The target is a protein adenylyltransferase, or possibly one domain of it: MITLEDARRVIREHFDELRKLYGVKDIEIFGSYARNEQRTDSDLDLLVEFEQPVGLLTISMLQVHLSELLGVEVDVVPKNSLRKELWDEVSREAVKV

The starting binder was an antibody Fv with these variable domains: VH: QVQLVQSGAEVKKPGSSVKVSCKASGGTSTISVQSWVRQAPGQGLEWMGWIFEVIGSTNYAQKFQGRVIITADESSNTAYMELNSLKSEDTAVYYCAKLLIDYPTEEEEEDYDEFEIWGQGTMVTVSS VL: DIVLTQTPLSLPVSLGDQASISCRSSQSLQGKYGDADLHWYLQKPGQSPKLLIYKTSERASGVPDRFSGSGSGTDFTLKISRVEAEDLGVYFCSQLQKSLPQTFGAGTKLELK

The predicted pose of the binder on its target:
């Protein structure tokens, strides 16, 4: 089981690759990992800003890539696709990578 | 523009294997997921599996686990789907589909493209 | 596996009609943080399928605005405001969750009366 700091470190180490491959501009961690409440089966929830609008392919490929890199299930949420009723909650807890 | 061209139709006997190729042309510096979907005559679409070429990860539908092998050859821009132990119910059109992200390089315009393209299909007939 | 049930299976229309196609999922496709991962494909006669709508309501590149998708949870709809000849063919809904497998509905044939 990885920690919030482990996830931040690994993502930072690969950030240039992620930017080049997927157009990632910014990544924030939220959910149970941001609260240090994650369990072994918890998803790593990422709020991702892209340089341009993205579709199904980019989200799926980024999720698979990060899941394999980190050894945990990753859930990529594009910043512009976050449901409006969740904006305040997610914004308050999100931690920049 | 990227196009996917698949190998030609095949007639196979039960118990044999088939290997369908899917060659991509056009496009450069792209990231892709290569998916395989089949369609039996008069039926709907059935997903078989995919390969994420950048990391070499494969995923297969449970129905095909143990019988299907999906591979990719980066040097030839060709993906392959091999289906073993063929049965008559494997008679279908087999499609490859490529989910592509096309990023600008230093020499290209700064436009981001994402698209899904499908090959023309390969009819595989399994009969005794 | 997630089962997608499309209705109707055949939809006869006249050109210029509005068309509506329904897709019901055996379990919720609602994303925890975003839109549901329900997608629509069109397969024209003699052609391979092409992506039309993704994530419930997003039109793929080059898809005219007469196509719209909606829905949430288990119930989804594709609408065509004014059917043109080029819209004829078989429409499939599909789901692709972060976990595989991908699945497809049985298809709805949009055809002239």
């Amino acid at each position: 089981m990885i920690t919030l700091e482990d996830a931040r470190r690994v993502i930072r180490e690969h950030f240039d690759e992620l930017r080049k491959l997927y157009g990632v501009k910014d990544i924030e961690i939220f959910g149970s990992y941001a609260r240090n409440e994650q369990r072994t089966d918890s998803d790593l929830d990422l709020l991702v800003e892209f340089e341009q609008p993205v579709g199904l392919l980019t989200i799926s490929m980024l999720q698979v890539h990060l899941s394999e890199l980190l050894g945990v299930e990753v859930d990529v949420v594009p910043k512009n696709s976050l449901r409006k009723e969740l904006w305040d909650e997610v914004s308050r807890e999100a931690v920049k990578v | 523009q990227v196009q996917l061209v698949q190998s030609g139709a095949e007639v196979k006997k039960p118990g044999s294997s088939v290997k369908v190729s899917c060659k991509a042309s056009g496009g450069t510096s792209t990231i892709s997921v290569q998916s395989w979907v089949r369609q039996a005559p008069g039926q709907g679409l059935e997903w078989m599996g995919w390969i994420f070429e950048v990391i070499g990860s494969t995923n297969y539908a449970q129905k095909f686990q143990g019988r299907v092998i999906i591979t990719a050859d980066e040097s030839s821009n060709t993906a392959y789907m091999e289906l073993n132990s063929l049965k008559s119910e494997d008679t279908a059109v087999y499609y490859c589909a490529k989910l592509l992200i096309d990023y600008p390089t230093e020499e290209e315009e700064e436009d981001y493209d994402e698209f899904e393209i499908w090959g023309q299909g390969t009819m595989v007939t399994v009969s005794s | 596996d997630i089962v997608l049930t499309q209705t109707p299976l055949s939809l006869p229309v006249s050109l210029g009609d509005q068309a509506s196609i329904s897709c019901r999922s055996s379990q919720s496709l609602q994303g925890k943080y975003g839109d549901a991962d329900l997608h629509w494909y069109l397969q024209k006669p003699g052609q391979s399928p092409k992506l039309l709508i993704y994530k419930t309501s997003e039109r793929a590149s080059g898809v005219p605005d007469r196509f719209s998708g909606s829905g949430s949870g288990t119930d989804f709809t594709l609408k065509i405001s004014r059917v043109e000849a080029e819209d004829l063919g078989v429409y499939f809904c599909s789901q692709l969750q972060k976990s595989l497998p991908q699945t497809f509905g049985a298809g709805t044939k949009l055809e002239l009366k």

The site centred on a largely hydrophobic helical stretch of the target, from L56 to E68. On one side lay helical L21 and Y22 and loop residues Q52 to G55; on the other lay strand residues D75 to V77, with R83 and L86 nearby. Numbering runs sequentially along each chain, without an antibody scheme. Nothing here was measured: the structures were predicted, and every binding outcome was inferred from them. Each mutant was built on, and compared with, the best design so far, called the incumbent.

Light-chain D37E, in CDR-L1, gave a predicted gain and became the incumbent. The aspartate had made no stable contact, whereas the glutamate lay against target L56 and hydrogen-bonded to its backbone. The extra methylene probably let the carboxylate reach the start of the helix, where exposed amides welcome an acceptor. The pose also shifted, so other contacts may have contributed.

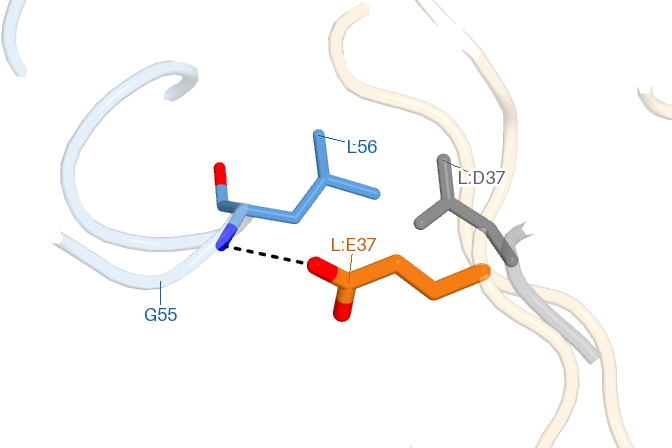
Light-chain D37E beside target G55 and L56, with the old side chain gray, the new one orange and target residues blue. The close-ups each come from a single predicted structure, whose polar contacts are dashed; some don't hold up in repeat predictions, and the text doesn't count them.

Heavy-chain I101V, in CDR-H3, outperformed the incumbent in silico and was kept. The isoleucine had only grazed target T58 and M61; the valine packed against L57. A smaller branched side chain apparently sat better against the helix while preserving hydrophobic character.

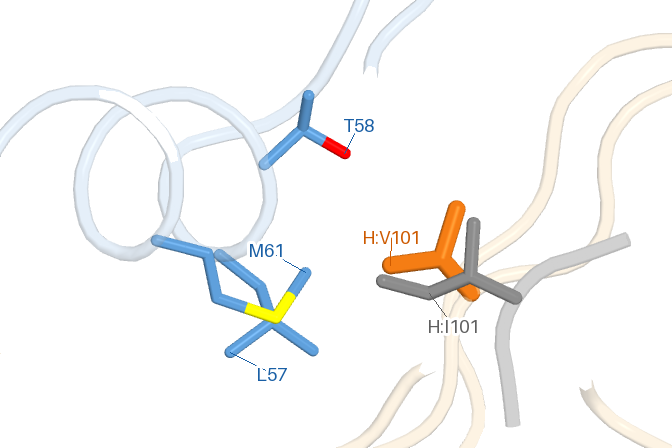
Heavy-chain I101V with target L57, T58 and M61.

Heavy-chain G56D, in CDR-H2, brought a large predicted loss and was discarded. Neither residue had a lasting target contact, so the local contacts offer no explanation. Far away, light-chain K98 lost its salt bridge to target D75 and its packing against L56 and I59. Glycine may have permitted a loop shape that aspartate disfavored.

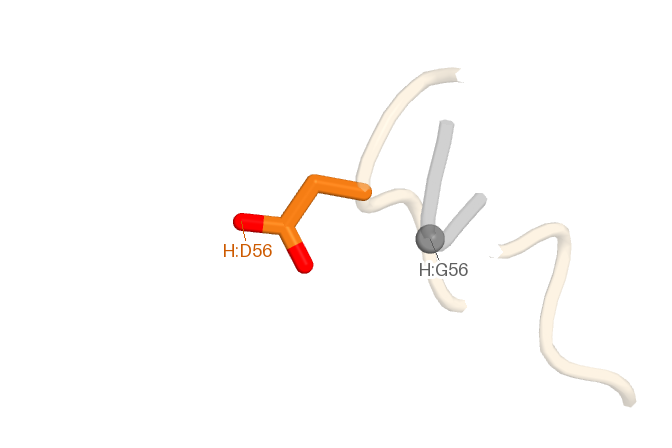
Heavy-chain G56D, with no target residue near enough to draw.

Heavy-chain Y112D/light-chain E37D underperformed badly in silico, and the incumbent stayed. The CDR-H3 tyrosine had covered target V54, G55 and T58, hydrogen-bonding to the latter two, and the glutamate had rested against L56. The mutant could not be placed reliably on the target. Removing both supports with nothing in exchange may have been too much, although their effects cannot be separated.

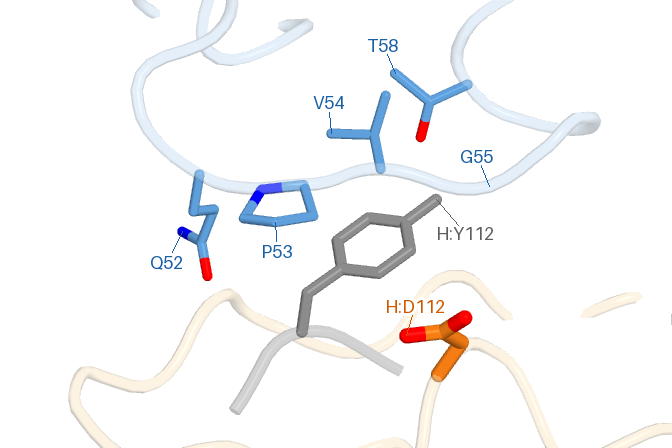
Heavy-chain Y112D, overlaid on the earlier pose, with target Q52, V54, G55 and T58.

For light-chain Y33I, in CDR-L1, the predicted loss was large. The tyrosine had packed against target F30, V77 and L86, while the isoleucine met P78 and S81 instead. Hydrophobicity alone was evidently insufficient: this patch seemed to need the reach and breadth of a ring. Tyrosine was retained.

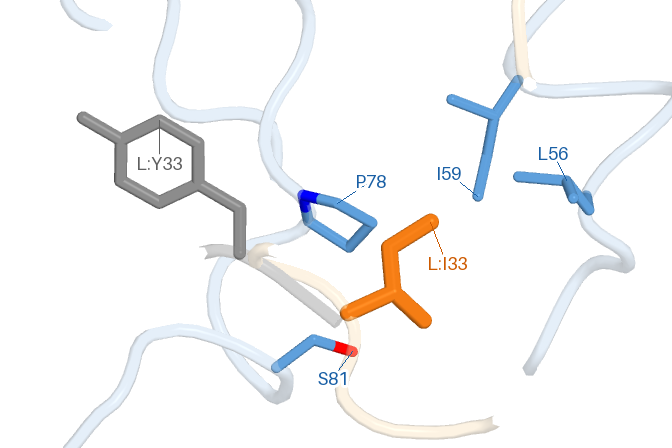
Light-chain Y33I with target L56, I59, P78 and S81.

Heavy-chain Y103P/Y112D with light-chain D35E underperformed in silico and was dropped. In CDR-H3, Y103 had packed against target Y22 and hydrogen-bonded to its backbone and to T58, while Y112 had covered V54, G55 and T58. Neither replacement held a contact. Light-chain D35 had sat near the like charge of target D75, and its replacement merely brushed L56. Any electrostatic relief was probably outweighed by the departure of both rings.

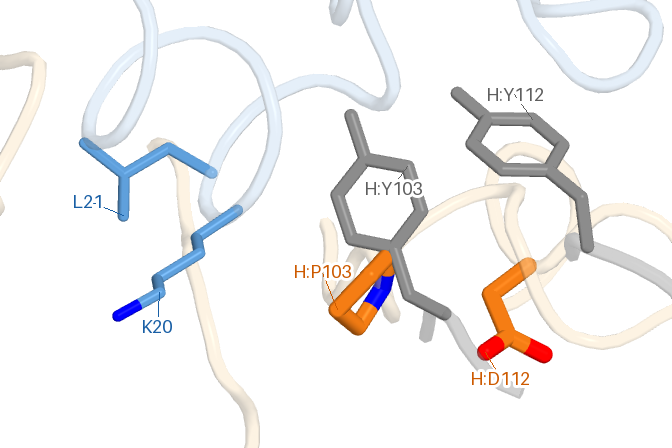
Heavy-chain Y112D and Y103P with target K20 and L21.

Heavy-chain F52L with light-chain Y33G/K98S produced a large predicted loss and was not kept. In CDR-H2, the leucine still met target M61 and V64 and added H65, but gave up the phenylalanine's contact with Y22. The glycine left the former tyrosine's patch almost bare. In CDR-L3, K98 had packed against target L56, I59 and Q63, paired with D75 and hydrogen-bonded to Q63 and the V76 backbone; serine only skimmed S60 and Q63. Any of these changes could have mattered.

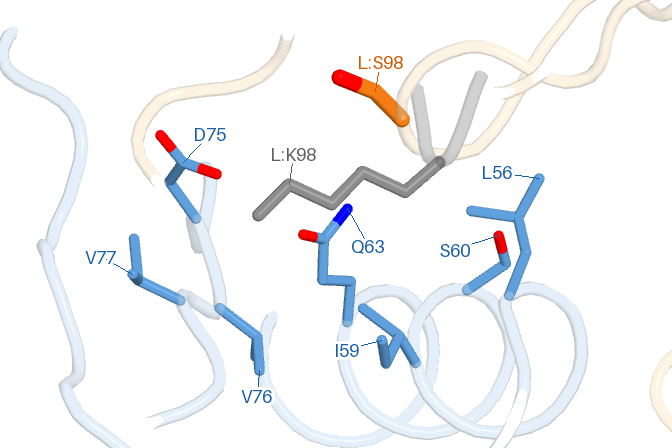
Light-chain K98S with target L56, I59, S60, Q63, D75 and V76.

Heavy-chain I31N/F52Y/S57A yielded a predicted gain and took over as incumbent. In CDR-H1, I31 had packed against target L21, Y22 and M61; the asparagine kept M61 and hydrogen-bonded to the L21 backbone. Y52 preserved the phenylalanine's packing against target Y22, M61 and V64 and added a hydrogen bond to Y22. A57 gave up the serine's hydrogen bond to target E68 but stayed against it. Polar partners at the rim of a hydrophobic patch plausibly helped, though no single mutation can be credited.

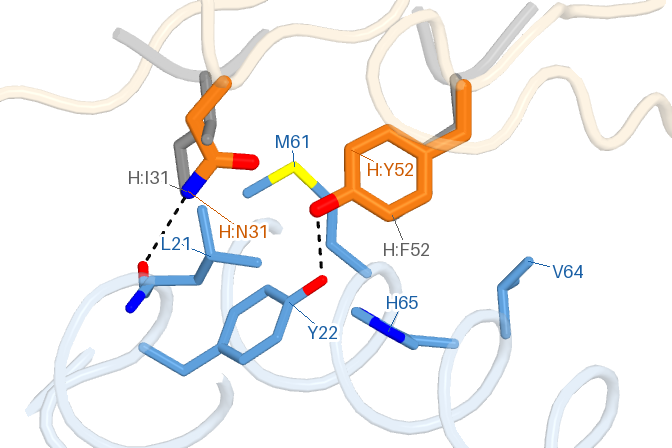
Heavy-chain F52Y and I31N with target L21, Y22, M61, V64 and H65.

Light-chain G31A, in CDR-L1, underperformed in silico and was set aside. The glycine's backbone had hydrogen-bonded to target R83, and the alanine made no persistent contact. Even a methyl group restricts backbone angles, which may have cost the loop the shape that bond required.

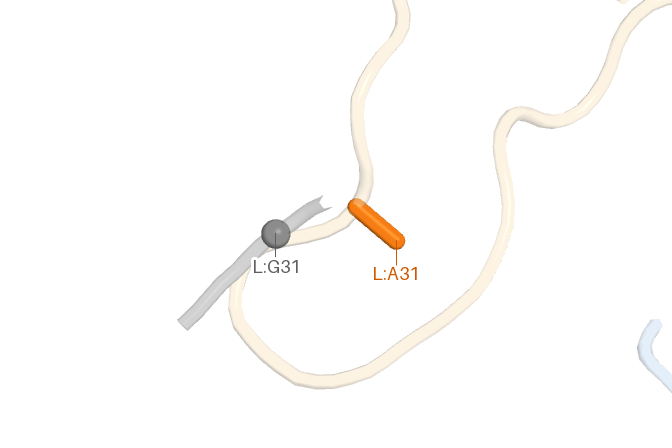
Light-chain G31A, with no target residue within drawing range.

With heavy-chain D102Y/Y112D came a predicted gain, and both mutations were carried forward. Position 112 again lost its hold on target V54, G55 and T58. However, CDR-H3 position 102, previously without a stable contact, now spread a ring across target L21, Y22, G23, Q52, V54 and T58. Both earlier mutants containing Y112D had underperformed, and neither had supplied a replacement ring. The likely lesson is that this surface favored aromatic cover, which could come from more than one loop position.

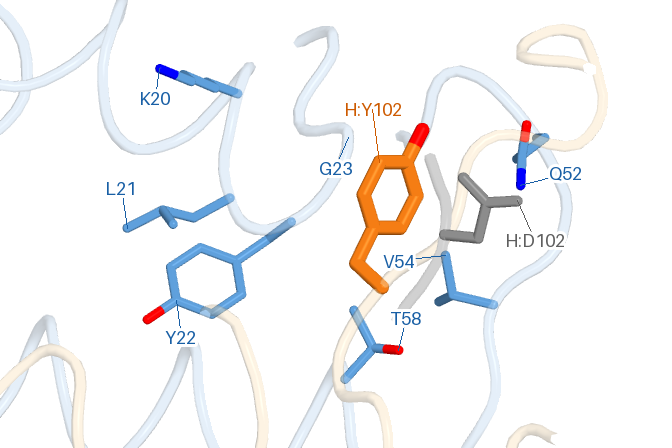
Heavy-chain D102Y with target L21, Y22, G23, Q52, V54 and T58.

Light-chain Q30V, in CDR-L1, left predicted binding essentially unchanged and was not adopted. The glutamine had no regular partner, and the valine made only glancing contact with target R83. A hydrophobic side chain at this edge probably had little to bury.

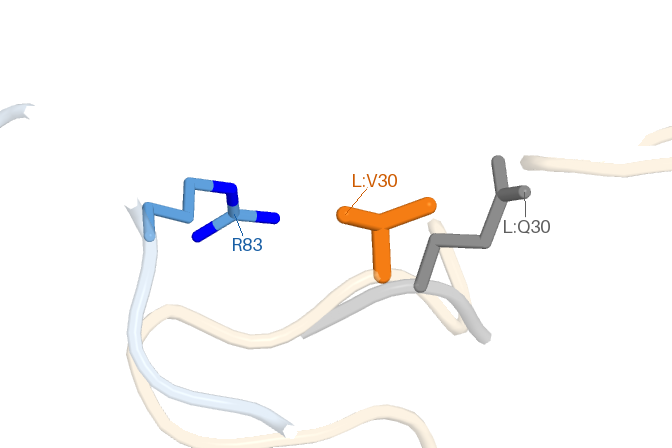
Light-chain Q30V beside target R83.

Heavy-chain Y52V/Y103I with light-chain K98S underperformed severely in silico and was rejected. Y52 had hydrogen-bonded to target Y22 and packed against it and M61, and the Y103 backbone had bonded to Q52. K98 had supplied the salt bridge to target D75, packing against L56 and hydrogen bonds to S60 and V76. No trustworthy pose emerged, perhaps because both sides of the interface were disturbed together.

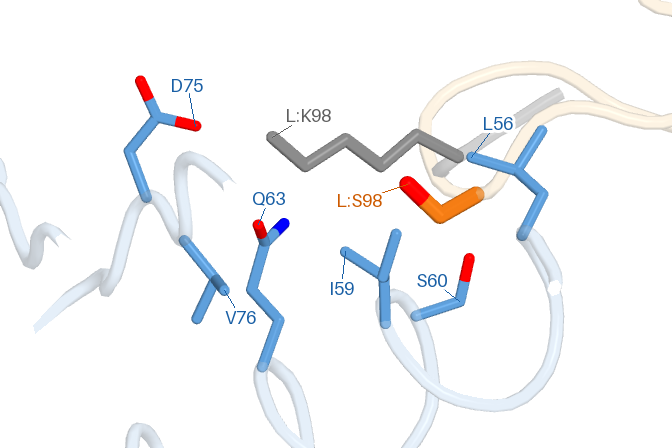
Light-chain K98S, overlaid on the earlier pose, with target L56, I59, S60, Q63, D75 and V76.

A large predicted loss followed heavy-chain L99P, near the base of CDR-H3, so leucine stayed. Both residues packed against target L57, but the pose moved: heavy-chain N31 lost target L21, and heavy-chain V33 lost M61. Proline constrains the backbone and lacks an amide hydrogen, so it may have reshaped the loop despite preserving the local contact.

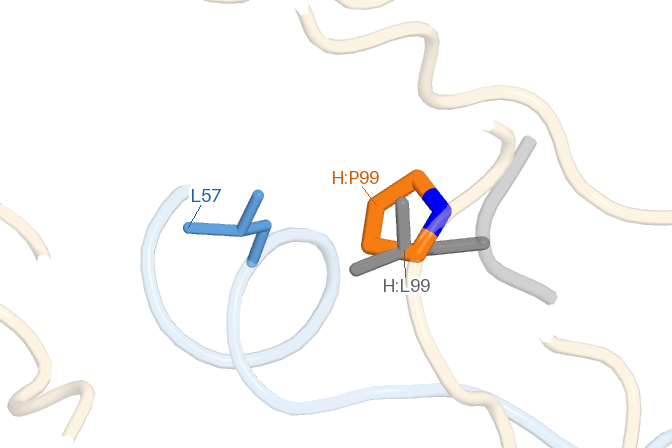
Heavy-chain L99P beside target L57.

Heavy-chain T105E, in CDR-H3, performed about level with the incumbent in silico and did not replace it. Threonine had hydrogen-bonded to target Q52 through both backbone and side chain, while glutamate kept only the backbone bond. The side-chain bond therefore appeared dispensable.

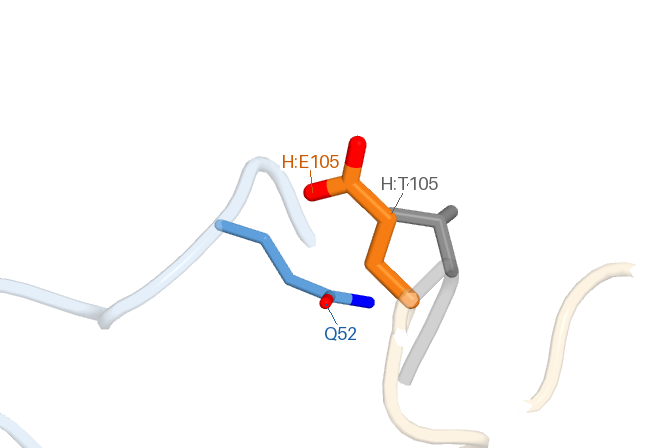
Heavy-chain T105E beside target Q52.

Heavy-chain Y52P/I55V, both in CDR-H2, caused a large predicted loss and was discarded. Proline kept none of the tyrosine's contacts with target Y22 and M61. Position 55 moved from target V64 and H65 to M61 as the pose shifted, and heavy-chain V101 lost Y22 and L57. Every mutant lacking a ring at position 52 had fared poorly, which suggested an aromatic preference, although each carried other mutations.

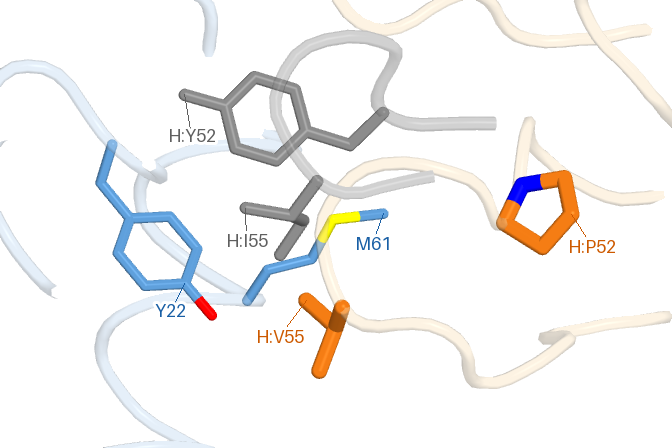
Heavy-chain I55V and Y52P with target Y22 and M61.

The best design overall carried heavy-chain I31N/F52Y/S57A/I101V/D102Y/Y112D and light-chain D37E. It far outperformed the start in silico, and its interface was predicted with confidence.

Its sequences were: VH: QVQLVQSGAEVKKPGSSVKVSCKASGGTSTNSVQSWVRQAPGQGLEWMGWIYEVIGATNYAQKFQGRVIITADESSNTAYMELNSLKSEDTAVYYCAKLLVYYPTEEEEEDDDEFEIWGQGTMVTVSS VL: DIVLTQTPLSLPVSLGDQASISCRSSQSLQGKYGDAELHWYLQKPGQSPKLLIYKTSERASGVPDRFSGSGSGTDFTLKISRVEAEDLGVYFCSQLQKSLPQTFGAGTKLELK

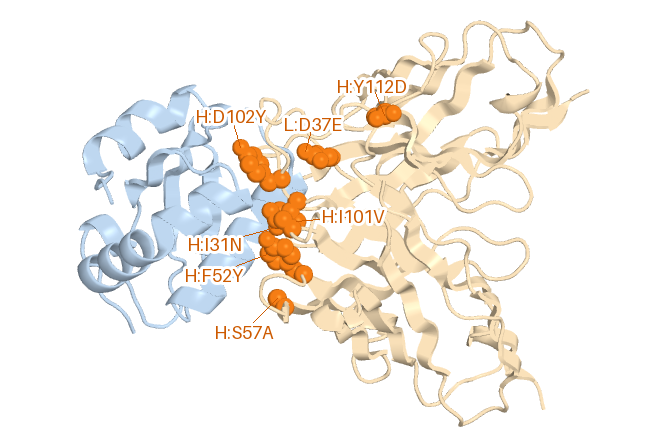
The whole final complex, with the target pale blue, the binder pale orange and side chains that differ from the start as orange spheres.

For this target, the predictions favored aromatic cover beside the central helix: heavy-chain Y102 across target L21, Y22, V54 and T58, heavy-chain Y52 against Y22 and M61, and light-chain Y33 against V77 and L86. The helix itself suited hydrophobic partners, with heavy-chain L99 and V101 at target L57, heavy-chain V33 and W50 at M61, and heavy-chain I55 at V64 and H65. Polar side chains were favored where they reached a definite partner: light-chain E37 at the target's L56 backbone and, on evidence from combined mutations, heavy-chain N31 at the L21 backbone and light-chain K98 at D75. Light-chain 30 and heavy-chain 105 tolerated the substitutions tried. The predictions argued against removing a ring without replacing its cover, shortening light-chain 98, putting proline at heavy-chain 99, and replacing the glycines at heavy-chain 56 and light-chain 31.